# Editing an antibody Fv against SigE

The target was the chaperone protein SigE from Salmonella typhimurium.

Target sequence: MESLLNRLYDALGLDAPEDEPLLIIDDGIQVYFNESDHTLEMCCPFMPLPDDILTLQHFLRLNYTSAVTIGADADNTALVALYRLPQTSTEEEALTGFELFISNVKQLKEHYA

Starting Fv, numbered sequentially along each chain: VH: QVQLVQSGAEVKKPGSSVKVSCKASGGTSILYGDNWVRQAPGQGLEWMGGILPILDKINYAQKFQGRVTITADKSTSTAYMELSSLRSEDTAVYYCARTDFGPGGSYSGMDVWGQGTTVTVSS VL: QSVLTQPPSASGTPGQRVTISCSGSSSNIGDLYFNWYQQLPGTAPKLLIYDNDKRPSGVPDRFSGSKSGTSASLAISGLQSEDEADYYCAARERGKSVIVFGGGIKLTVL

Folding the sequences together gives this model.
């Protein structure tokens, strides 16, 4: 059981992840994890999906420079932040990625939500 | 770099409680753990427990379960350890120590230590 | 059993190489991440080695760590009088958040 998610949880001193892994961070930030054979994905909904085209275009452009990917959920209810790591990443890379992800989500929520 | 400054020495009677504070200043990491480690006179180091404030995850060594309470106040950058039902064998220096999981940290070791707080339990 | 065993003392002469040992139980040694701490008299411990063999910034490269089977080791080359201190190994058992220290070893430089 050497998935990157298990290694991240172990490095943080957490019990093994559940079937639908979720970590709750300060200010109610919810980080969901999804794994495939090749990838660990971190996902956080951070605001309701805007209904105006200019705001949506702004977020599309922000993806040129953002360290995290900004998209819409499948139901078009929220903007989500996404970050993906190869399963071959080291524990240090996973920890760095997790901190980077949280920091970026906090900034997105402060600035836009 | 982050610095950890602990509260001053305490003299306590058996059966009472002590609460030691550890104030952090400097540093930029948001992913860190604050640990409490004690050392009785002439003895080795003993881990008591730790807290990961961003996840509100607290872990205790089994020996101290039920007697120790570890908390953190993010607004003041201060961690606390409270030990209850004190006995003479609790006489020790109590250290706080921080594991930094961010860039430039050790992610597994206690990178920075406070100066220690001497707690003396005597009648 | 989450126990780390260190001999109580070691000694060496200036310029020599000294190896300090730390043994865990065979049931958990393969799952441990070892750290080493130096404690000079009257001071707080200082991190010397993390993640078995990595050195923090500012620790001289004459300090090196290793892990082999059921044992972890700290090697000090070019021994100096200021290396006289207590040395502790520490480890976290995989899948648990408990940290365990060894009993410590007093290194004397003759």
């Amino acid at each position: 059981m050497e998935s990157l998610l298990n290694r991240l949880y172990d490095a943080l001193g957490l019990d093994a992840p559940e079937d639908e892994p979720l970590l709750i961070i300060d200010d109610g930030i919810q980080v969901y994890f999804n794994e495939s054979d090749h990838t660990l994905e971190m996902c956080c909904p951070f605001m309701p999906l805007p209904d105006d085209i200019l705001t949506l275009q702004h977020f599309l452009r922000l993806n040129y420079t953002s360290a995290v990917t900004i998209g819409a959920d499948a139901d078009n209810t929220a903007l989500v932040a996404l970050y993906r790591l190869p399963q071959t990443s080291t524990e240090e890379e996973a920890l760095t990625g997790f901190e980077l992800f949280i920091s970026n989500v906090k900034q997105l929520k402060e600035h836009y939500a | 770099q982050v610095q950890l400054v602990q509260s001053g020495a305490e003299v306590k009677k058996p059966g009472s409680s002590v609460k030691v504070s550890c104030k952090a200043s400097g540093g930029t990491s948001i992913l860190y753990g604050d640990n409490w480690v004690r050392q009785a006179p002439g003895q080795g180091l003993e881990w008591m427990g730790g807290i990961l404030p961003i996840l509100d995850k607290i872990n205790y060594a089994q020996k101290f379960q039920g007697r120790v309470t570890i908390t953190a106040d993010k607004s003041t950058s201060t961690a606390y350890m409270e030990l209850s039902s004190l006995r003479s064998e609790d006489t020790a220096v109590y250290y706080c120590a921080r594991t930094d999981f961010g860039p430039g940290g050790s992610y597994s070791g206690m990178d920075v230590w406070g100066q220690g707080t001497t707690v003396t339990v005597s009648s | 059993q989450s126990v780390l065993t260190q001999p109580p003392s070691a000694s060496g002469t200036p310029g020599q190489r000294v190896t300090i040992s730390c043994s865990g139980s065979s049931s958990n040694i393969g799952d441990l991440y070892f750290n080493w701490y130096q404690q000079l008299p009257g001071t707080a411990p200082k991190l010397l080695i993390y993640d078995n063999d990595k050195r923090p910034s500012g620790v001289p490269d004459r300090f090196s760590g290793s892990k082999s089977g059921t044992s972890a080791s700290l090697a000090i080359s070019g021994l100096q009088s200021e290396d006289e201190a207590d040395y502790y190994c520490a480890a976290r058992e995989r899948g648990k958040s408990v940290i365990v220290f060894g009993g410590g070893i007093k290194l004397t430089v003759l």

Nothing was measured in a lab: every structure and outcome here is a computed prediction.

Variant 1. Light-chain S97Q ranked higher than the starting design and became the incumbent. In CDR-L3, serine had only grazed target G13. Glutamine packed against target G13 and L14 and hydrogen-bonded to D15 and the L14 backbone, so its longer reach probably suited this loop.

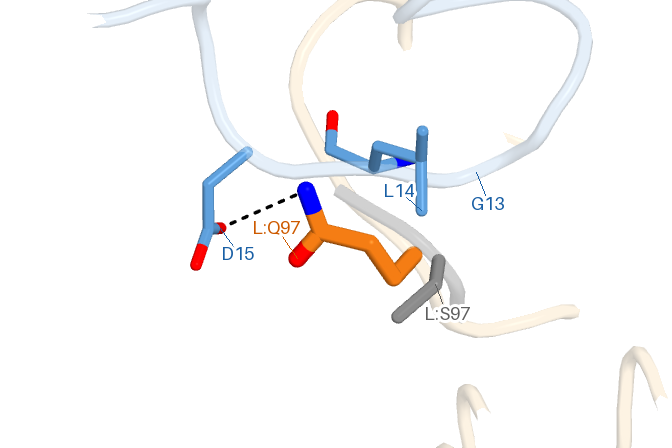
Light-chain S97Q, with the old side chain in gray, the new one in orange and target G13, L14 and D15 in blue. Dashes in these pictures mark polar contacts in a single prediction; some don't hold up in repeat predictions, and the text doesn't count them.

Variant 2. Heavy-chain I54K came out far behind the incumbent in the prediction. The CDR-H2 isoleucine had rested against target I25 and I102, whereas the lysine variant could not be placed reliably. A charge was probably a poor match for that hydrophobic patch.

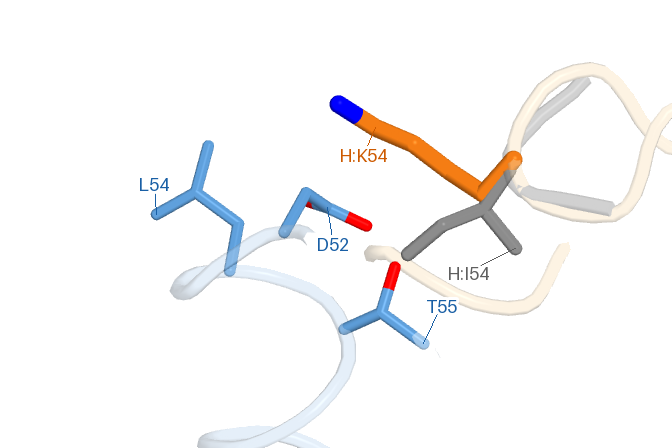
Heavy-chain I54K, with the old binder laid onto the new pose, and target D52, L54 and T55.

Variant 3. Heavy-chain P53N ranked about level with the incumbent and was not kept. This CDR-H2 proline had no stable contact, and asparagine only brushed target D26. Contacts gained elsewhere may have offset lost packing against target I102.

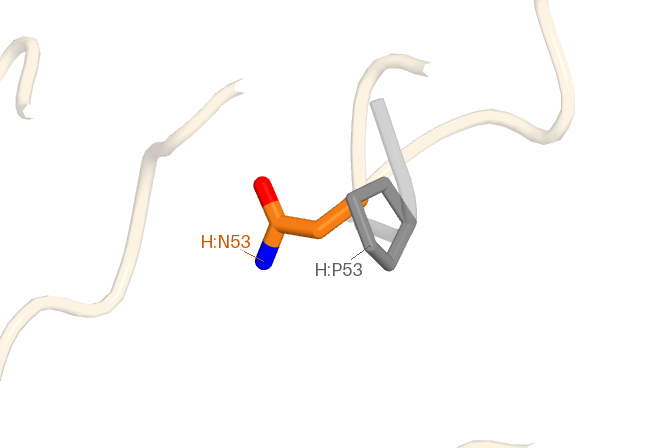
Heavy-chain P53N, with no target residue close enough to draw.

Variant 4. Heavy-chain L55W was predicted to weaken binding greatly. The CDR-H2 leucine had nestled against target L14, L23 and I25. Tryptophan kept these and reached L12 and F98 too, but heavy-chain I30 lost its hold on target E99 and I102. The bulky ring may have won its contacts by displacing the neighboring loop.

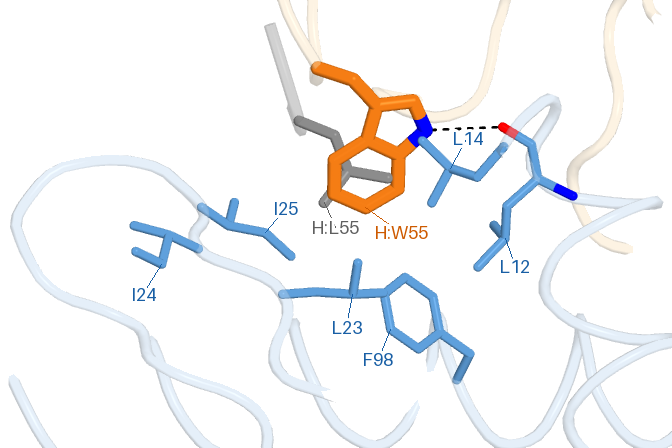
Heavy-chain L55W with target L12, L14, L23, I24, I25 and F98.

Variant 5. Together, heavy-chain L31S, N59T and F101S ranked far lower, and the binder's position became uncertain. L31 in CDR-H1 had packed against target L12, F98 and E99, and F101 in CDR-H3 against target L12 and L95, while N59 hardly met the target. Losing hydrophobic bulk was a likely cause, though no edit was tested alone.

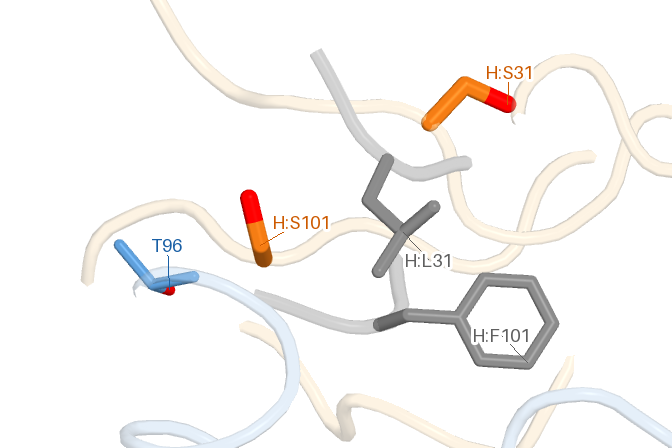
Heavy-chain F101S and L31S, with the old binder laid onto the new pose, and target T96.

Variant 6. Heavy-chain I30R was inferior by the score. In CDR-H1, isoleucine had lain along a target helix at E99, I102 and S103. Arginine kept the backbone hydrogen bond to E99 and added one to S103, which apparently did not repay the lost packing.

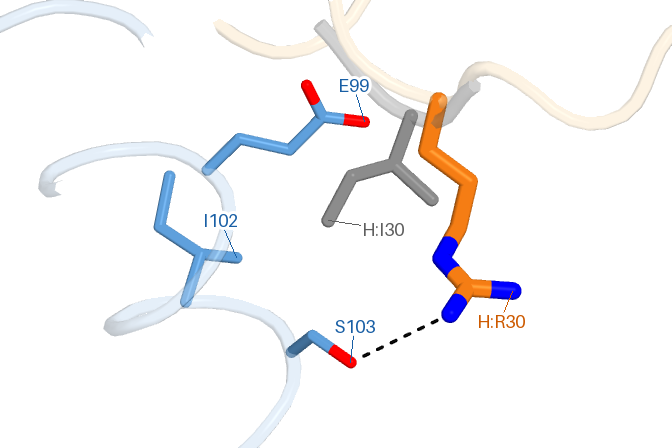
Heavy-chain I30R with target E99, I102 and S103.

Variant 7. The combination of heavy-chain I30V, L31H and K57Y was expected to be a much weaker binder. I30 and L31 had covered the target helix around E99, and K57 in CDR-H2 had leaned on target L14. No dependable arrangement emerged, so the damage could not be traced to one edit.

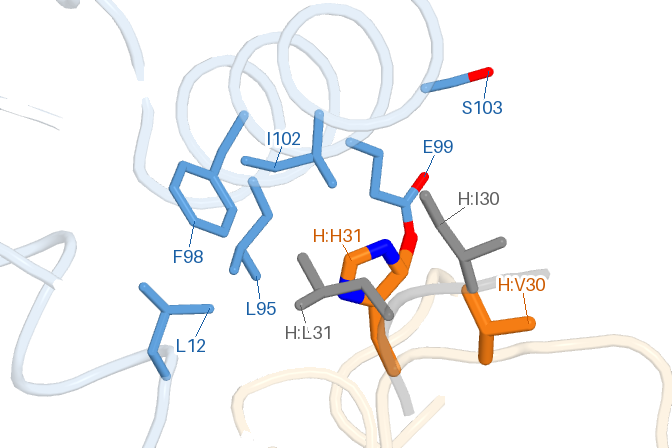
Heavy-chain L31H and I30V with target L12, L95, F98, E99, I102 and S103.

Variant 8. Heavy-chain L52W ranked far lower. Both side chains touched target L12 from CDR-H2, but with tryptophan, heavy-chain I30, L31 and L55 lost their packing against target S103, L12 and L23, respectively. Despite gains elsewhere, a large ring again seemed to unsettle its neighbors.

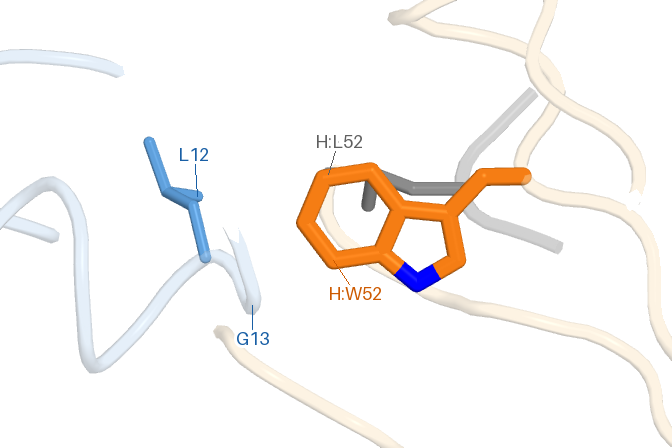
Heavy-chain L52W with target L12 and G13.

Variant 9. With heavy-chain S29Y, K57F and G102Y, the design fell far behind in the prediction. Y29 gave up serine's hydrogen bond to target E99, F57 packed against target G13 and L14, and Y102 reached target L95, T96 and E99. Heavy-chain I30 and L31 each lost some existing packing, suggesting that the added rings collectively disturbed the fit.

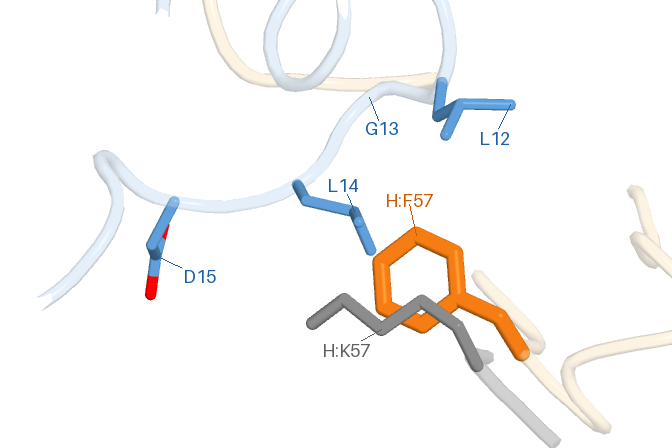
Heavy-chain K57F with target L12, G13, L14 and D15.

Variant 10. Heavy-chain K57I was predicted to strengthen binding and joined light-chain S97Q in the incumbent. Like lysine, isoleucine packed against target L14, but an uncharged, branched side chain plausibly suited that leucine better. Heavy-chain I54 also gained a backbone-to-backbone hydrogen bond with target D26.

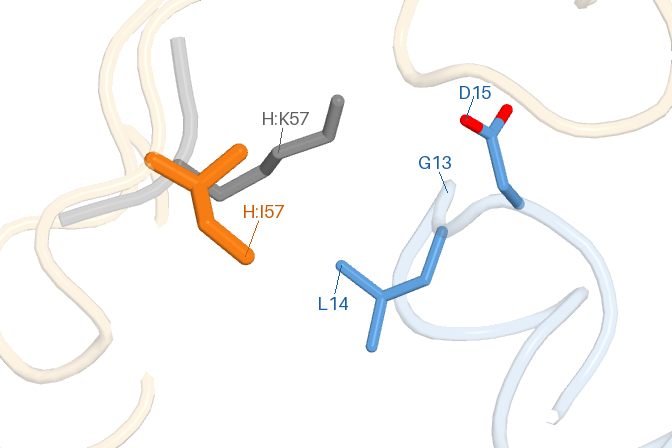
Heavy-chain K57I with target G13, L14 and D15.

Variant 11. Heavy-chain I30K and L55W with light-chain K54N were far inferior by the score. In the incumbent, I30 and L55 supplied hydrophobic packing, and K54 in CDR-L2 formed a salt bridge with target E92. The new complex was too uncertain to interpret, although L55W had already fared badly alone.

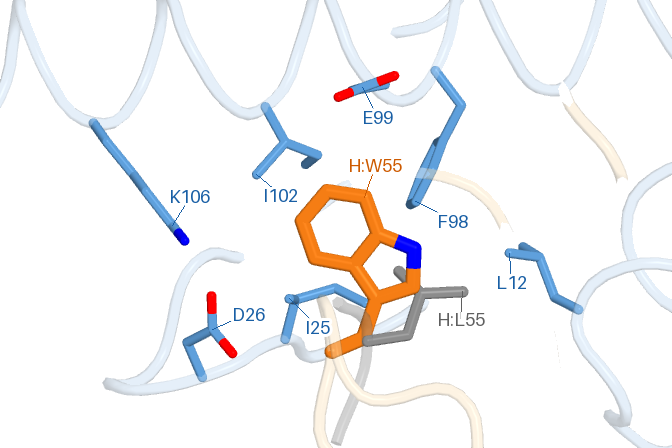
Heavy-chain L55W, with the old binder laid onto the new pose, and target L12, I25, D26, F98, E99, I102 and K106.

Variant 12. Heavy-chain I30R with light-chain K54E and Q97S ranked lower. R30 only skimmed target E99, and E54 lost the salt bridge to target E92, while S97 hydrogen-bonded to target D15. Either loss could have contributed, since I30R had hurt before and glutamate would tend to repel E92.

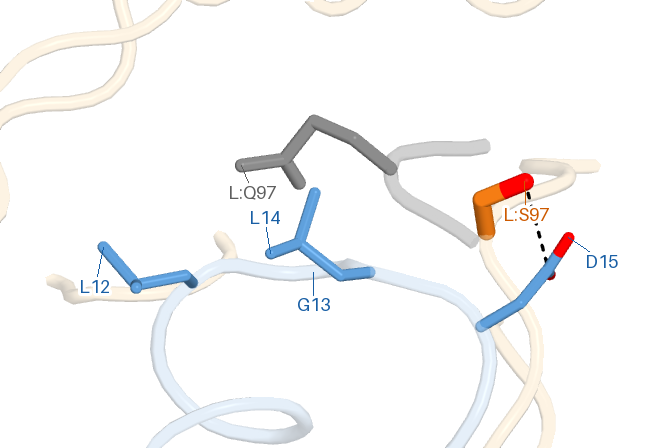
Light-chain Q97S with target L12, G13, L14 and D15.

Variant 13. Heavy-chain I54L roughly tied with the incumbent, which stayed. Leucine preserved the packing against target I25 and I102, though not the backbone bond with D26. Set beside I54K, this suggested that hydrophobic character mattered more here than exact branching.

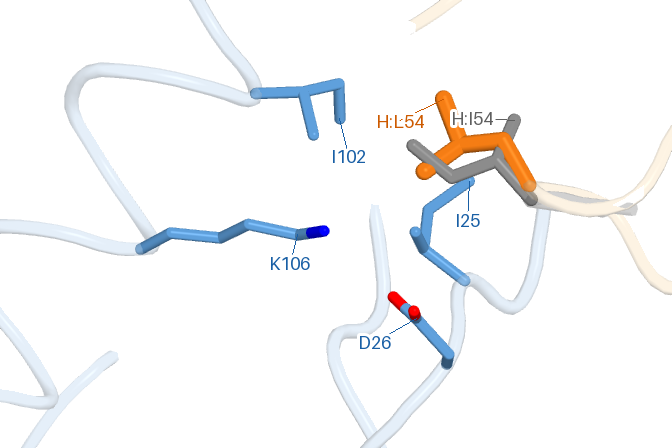
Heavy-chain I54L with target I25, D26, I102 and K106.

Variant 14. Heavy-chain L31V and P103N plus light-chain R92Y were predicted to weaken binding sharply. The shorter V31 no longer reached target L12, and N103 lost proline's faint contacts. In CDR-L3, Y92 dropped arginine's hydrogen bonds to the target backbone at D10 and A11. The separate costs remained unknown.

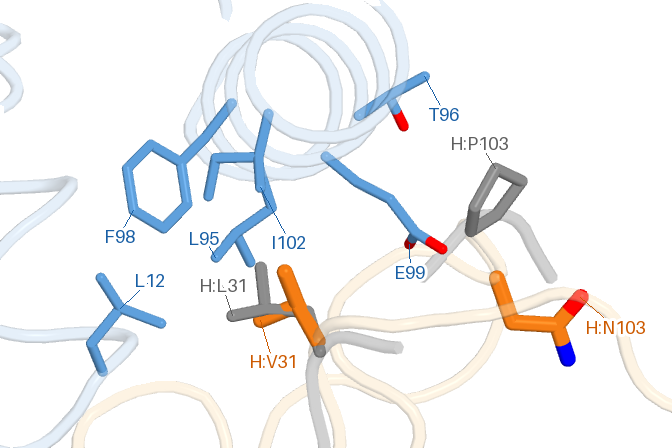
Heavy-chain L31V and P103N with target L12, L95, T96, F98, E99 and I102.

Variant 15. Heavy-chain L31H with light-chain L32N and R94K came out far behind in the prediction, without a trustworthy placement. L32 had made no lasting contact, and R94 had formed a salt bridge with target E2. A polar histidine may have suited target L12 and F98 less well than leucine, but it was never tried alone.

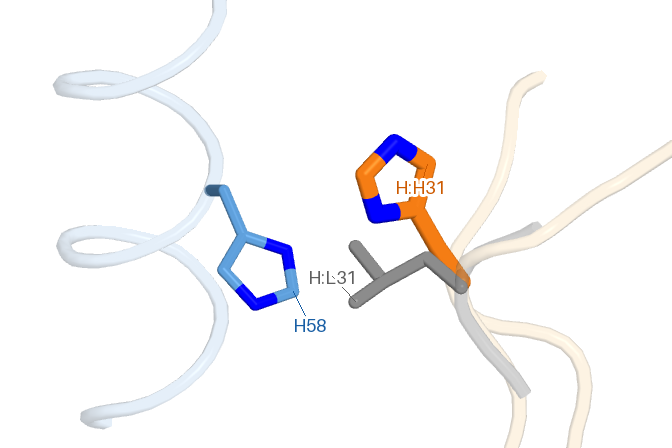
Heavy-chain L31H, with the old binder laid onto the new pose, and target H58.

Variant 16. On its own, light-chain K54N ranked far lower. The short, neutral asparagine lost the salt bridge to target E92 and found no other partner. That charge pair probably helped this incumbent, although heavy-chain I54 also lost its packing against target I25.

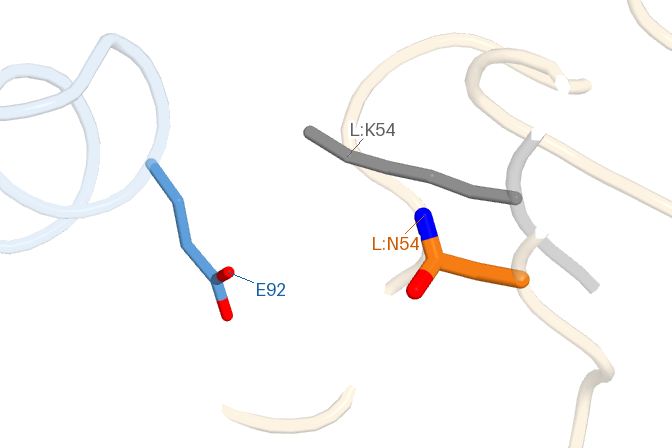
Light-chain K54N with target E92.

Variant 17. Heavy-chain I30T was expected to give a much weaker binder. Threonine retained the backbone hydrogen bond to target E99 but lost the packing against E99 and I102. As with arginine, a polar side chain seemed unable to replace isoleucine on this helix.

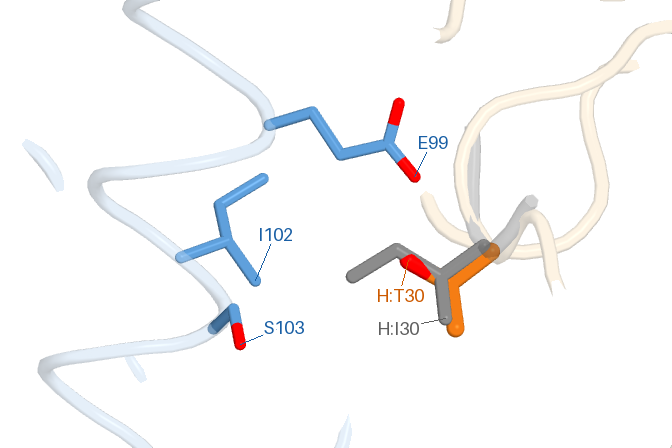
Heavy-chain I30T with target E99, I102 and S103.

Variant 18. Heavy-chain D56N and P103G with light-chain Q97S came out ahead in the prediction, and all were kept, undoing the first edit. Position 56 stayed clear of the target, G103 grazed target T96 and E99 as proline had, and S97 gave up a hydrogen bond to the target L12 backbone. Heavy-chain L31 gained a backbone bond to target E99, but the contacts did not clearly explain the improvement or single out an edit.

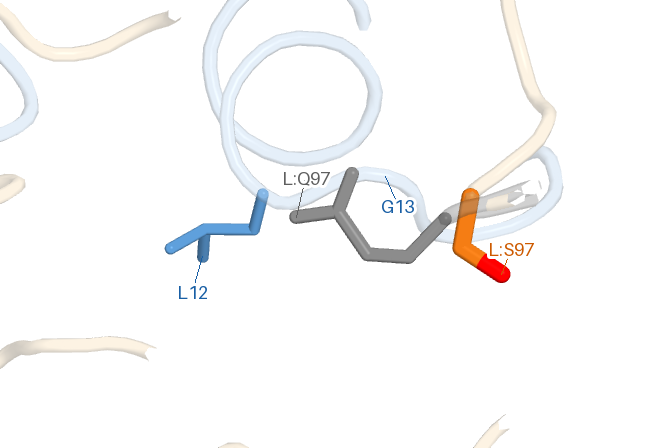
Light-chain Q97S with target L12 and G13.

Variant 19. Heavy-chain G104E was far inferior by the score. The CDR-H3 glycine had just brushed target E92, whereas glutamate found no stable contact, and heavy-chain L55 lost its packing against target L23 and I25. Repulsion from the acidic helix or reduced loop flexibility may have been responsible.

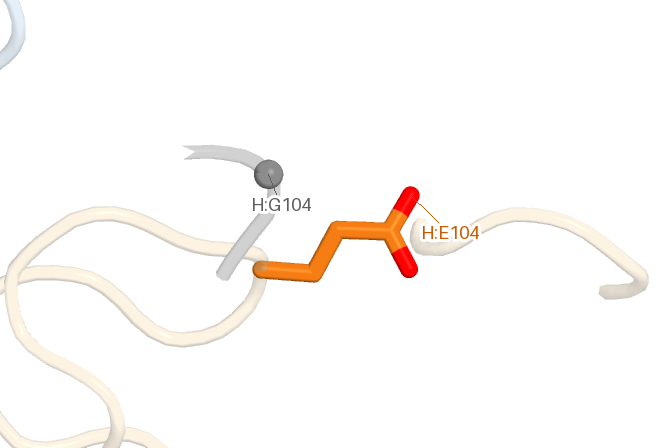
Heavy-chain G104E, with the old binder laid onto the new pose and no target residue close enough to draw.

The best design was variant 18, which ranked far higher than the start and had a confidently predicted interface. It differed from the start by heavy-chain D56N, K57I and P103G.

Final sequence: VH: QVQLVQSGAEVKKPGSSVKVSCKASGGTSILYGDNWVRQAPGQGLEWMGGILPILNIINYAQKFQGRVTITADKSTSTAYMELSSLRSEDTAVYYCARTDFGGGGSYSGMDVWGQGTTVTVSS VL: QSVLTQPPSASGTPGQRVTISCSGSSSNIGDLYFNWYQQLPGTAPKLLIYDNDKRPSGVPDRFSGSKSGTSASLAISGLQSEDEADYYCAARERGKSVIVFGGGIKLTVL

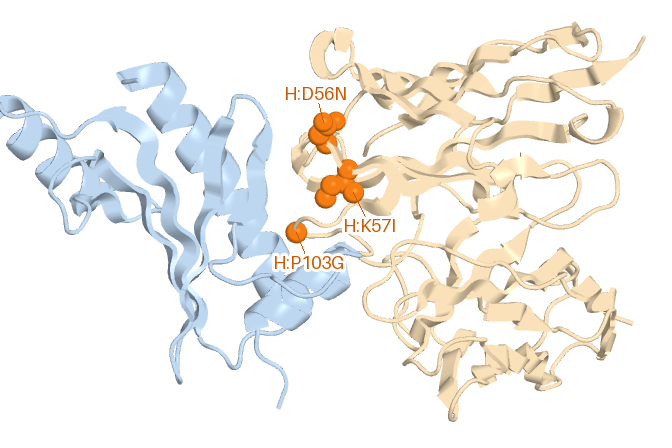
The final complex, with the target in pale blue, the binder in pale orange and side chains that differ from the start as orange spheres.

Against SigE, the predictions favored a core of medium-sized hydrophobic side chains. Heavy-chain I30 and L31 covered the target helix around F98, E99 and I102, while heavy-chain I54, L55 and I57 covered target I25, L23 and L14. Leucine served about as well as isoleucine at position 54. The aromatic heavy-chain F101 and Y107 extended this core over target L95.

Around it, the favored design offered polar partners to the target's acidic residues. Heavy-chain S29 and the CDR-H1 backbone hydrogen-bonded to target E99. Heavy-chain K74 paired with target D26, and light-chain R92 and R94 with target D10 and E2. Lysine was also preferred at light-chain 54, although its salt bridge was not among the final contacts.

The predictions disfavored polar or charged replacements at heavy-chain 30 and 54, tryptophan at heavy-chain 52 and 55, and glutamate at heavy-chain 104. Extra contacts from a larger side chain were a poor guide when existing packing was lost along the way.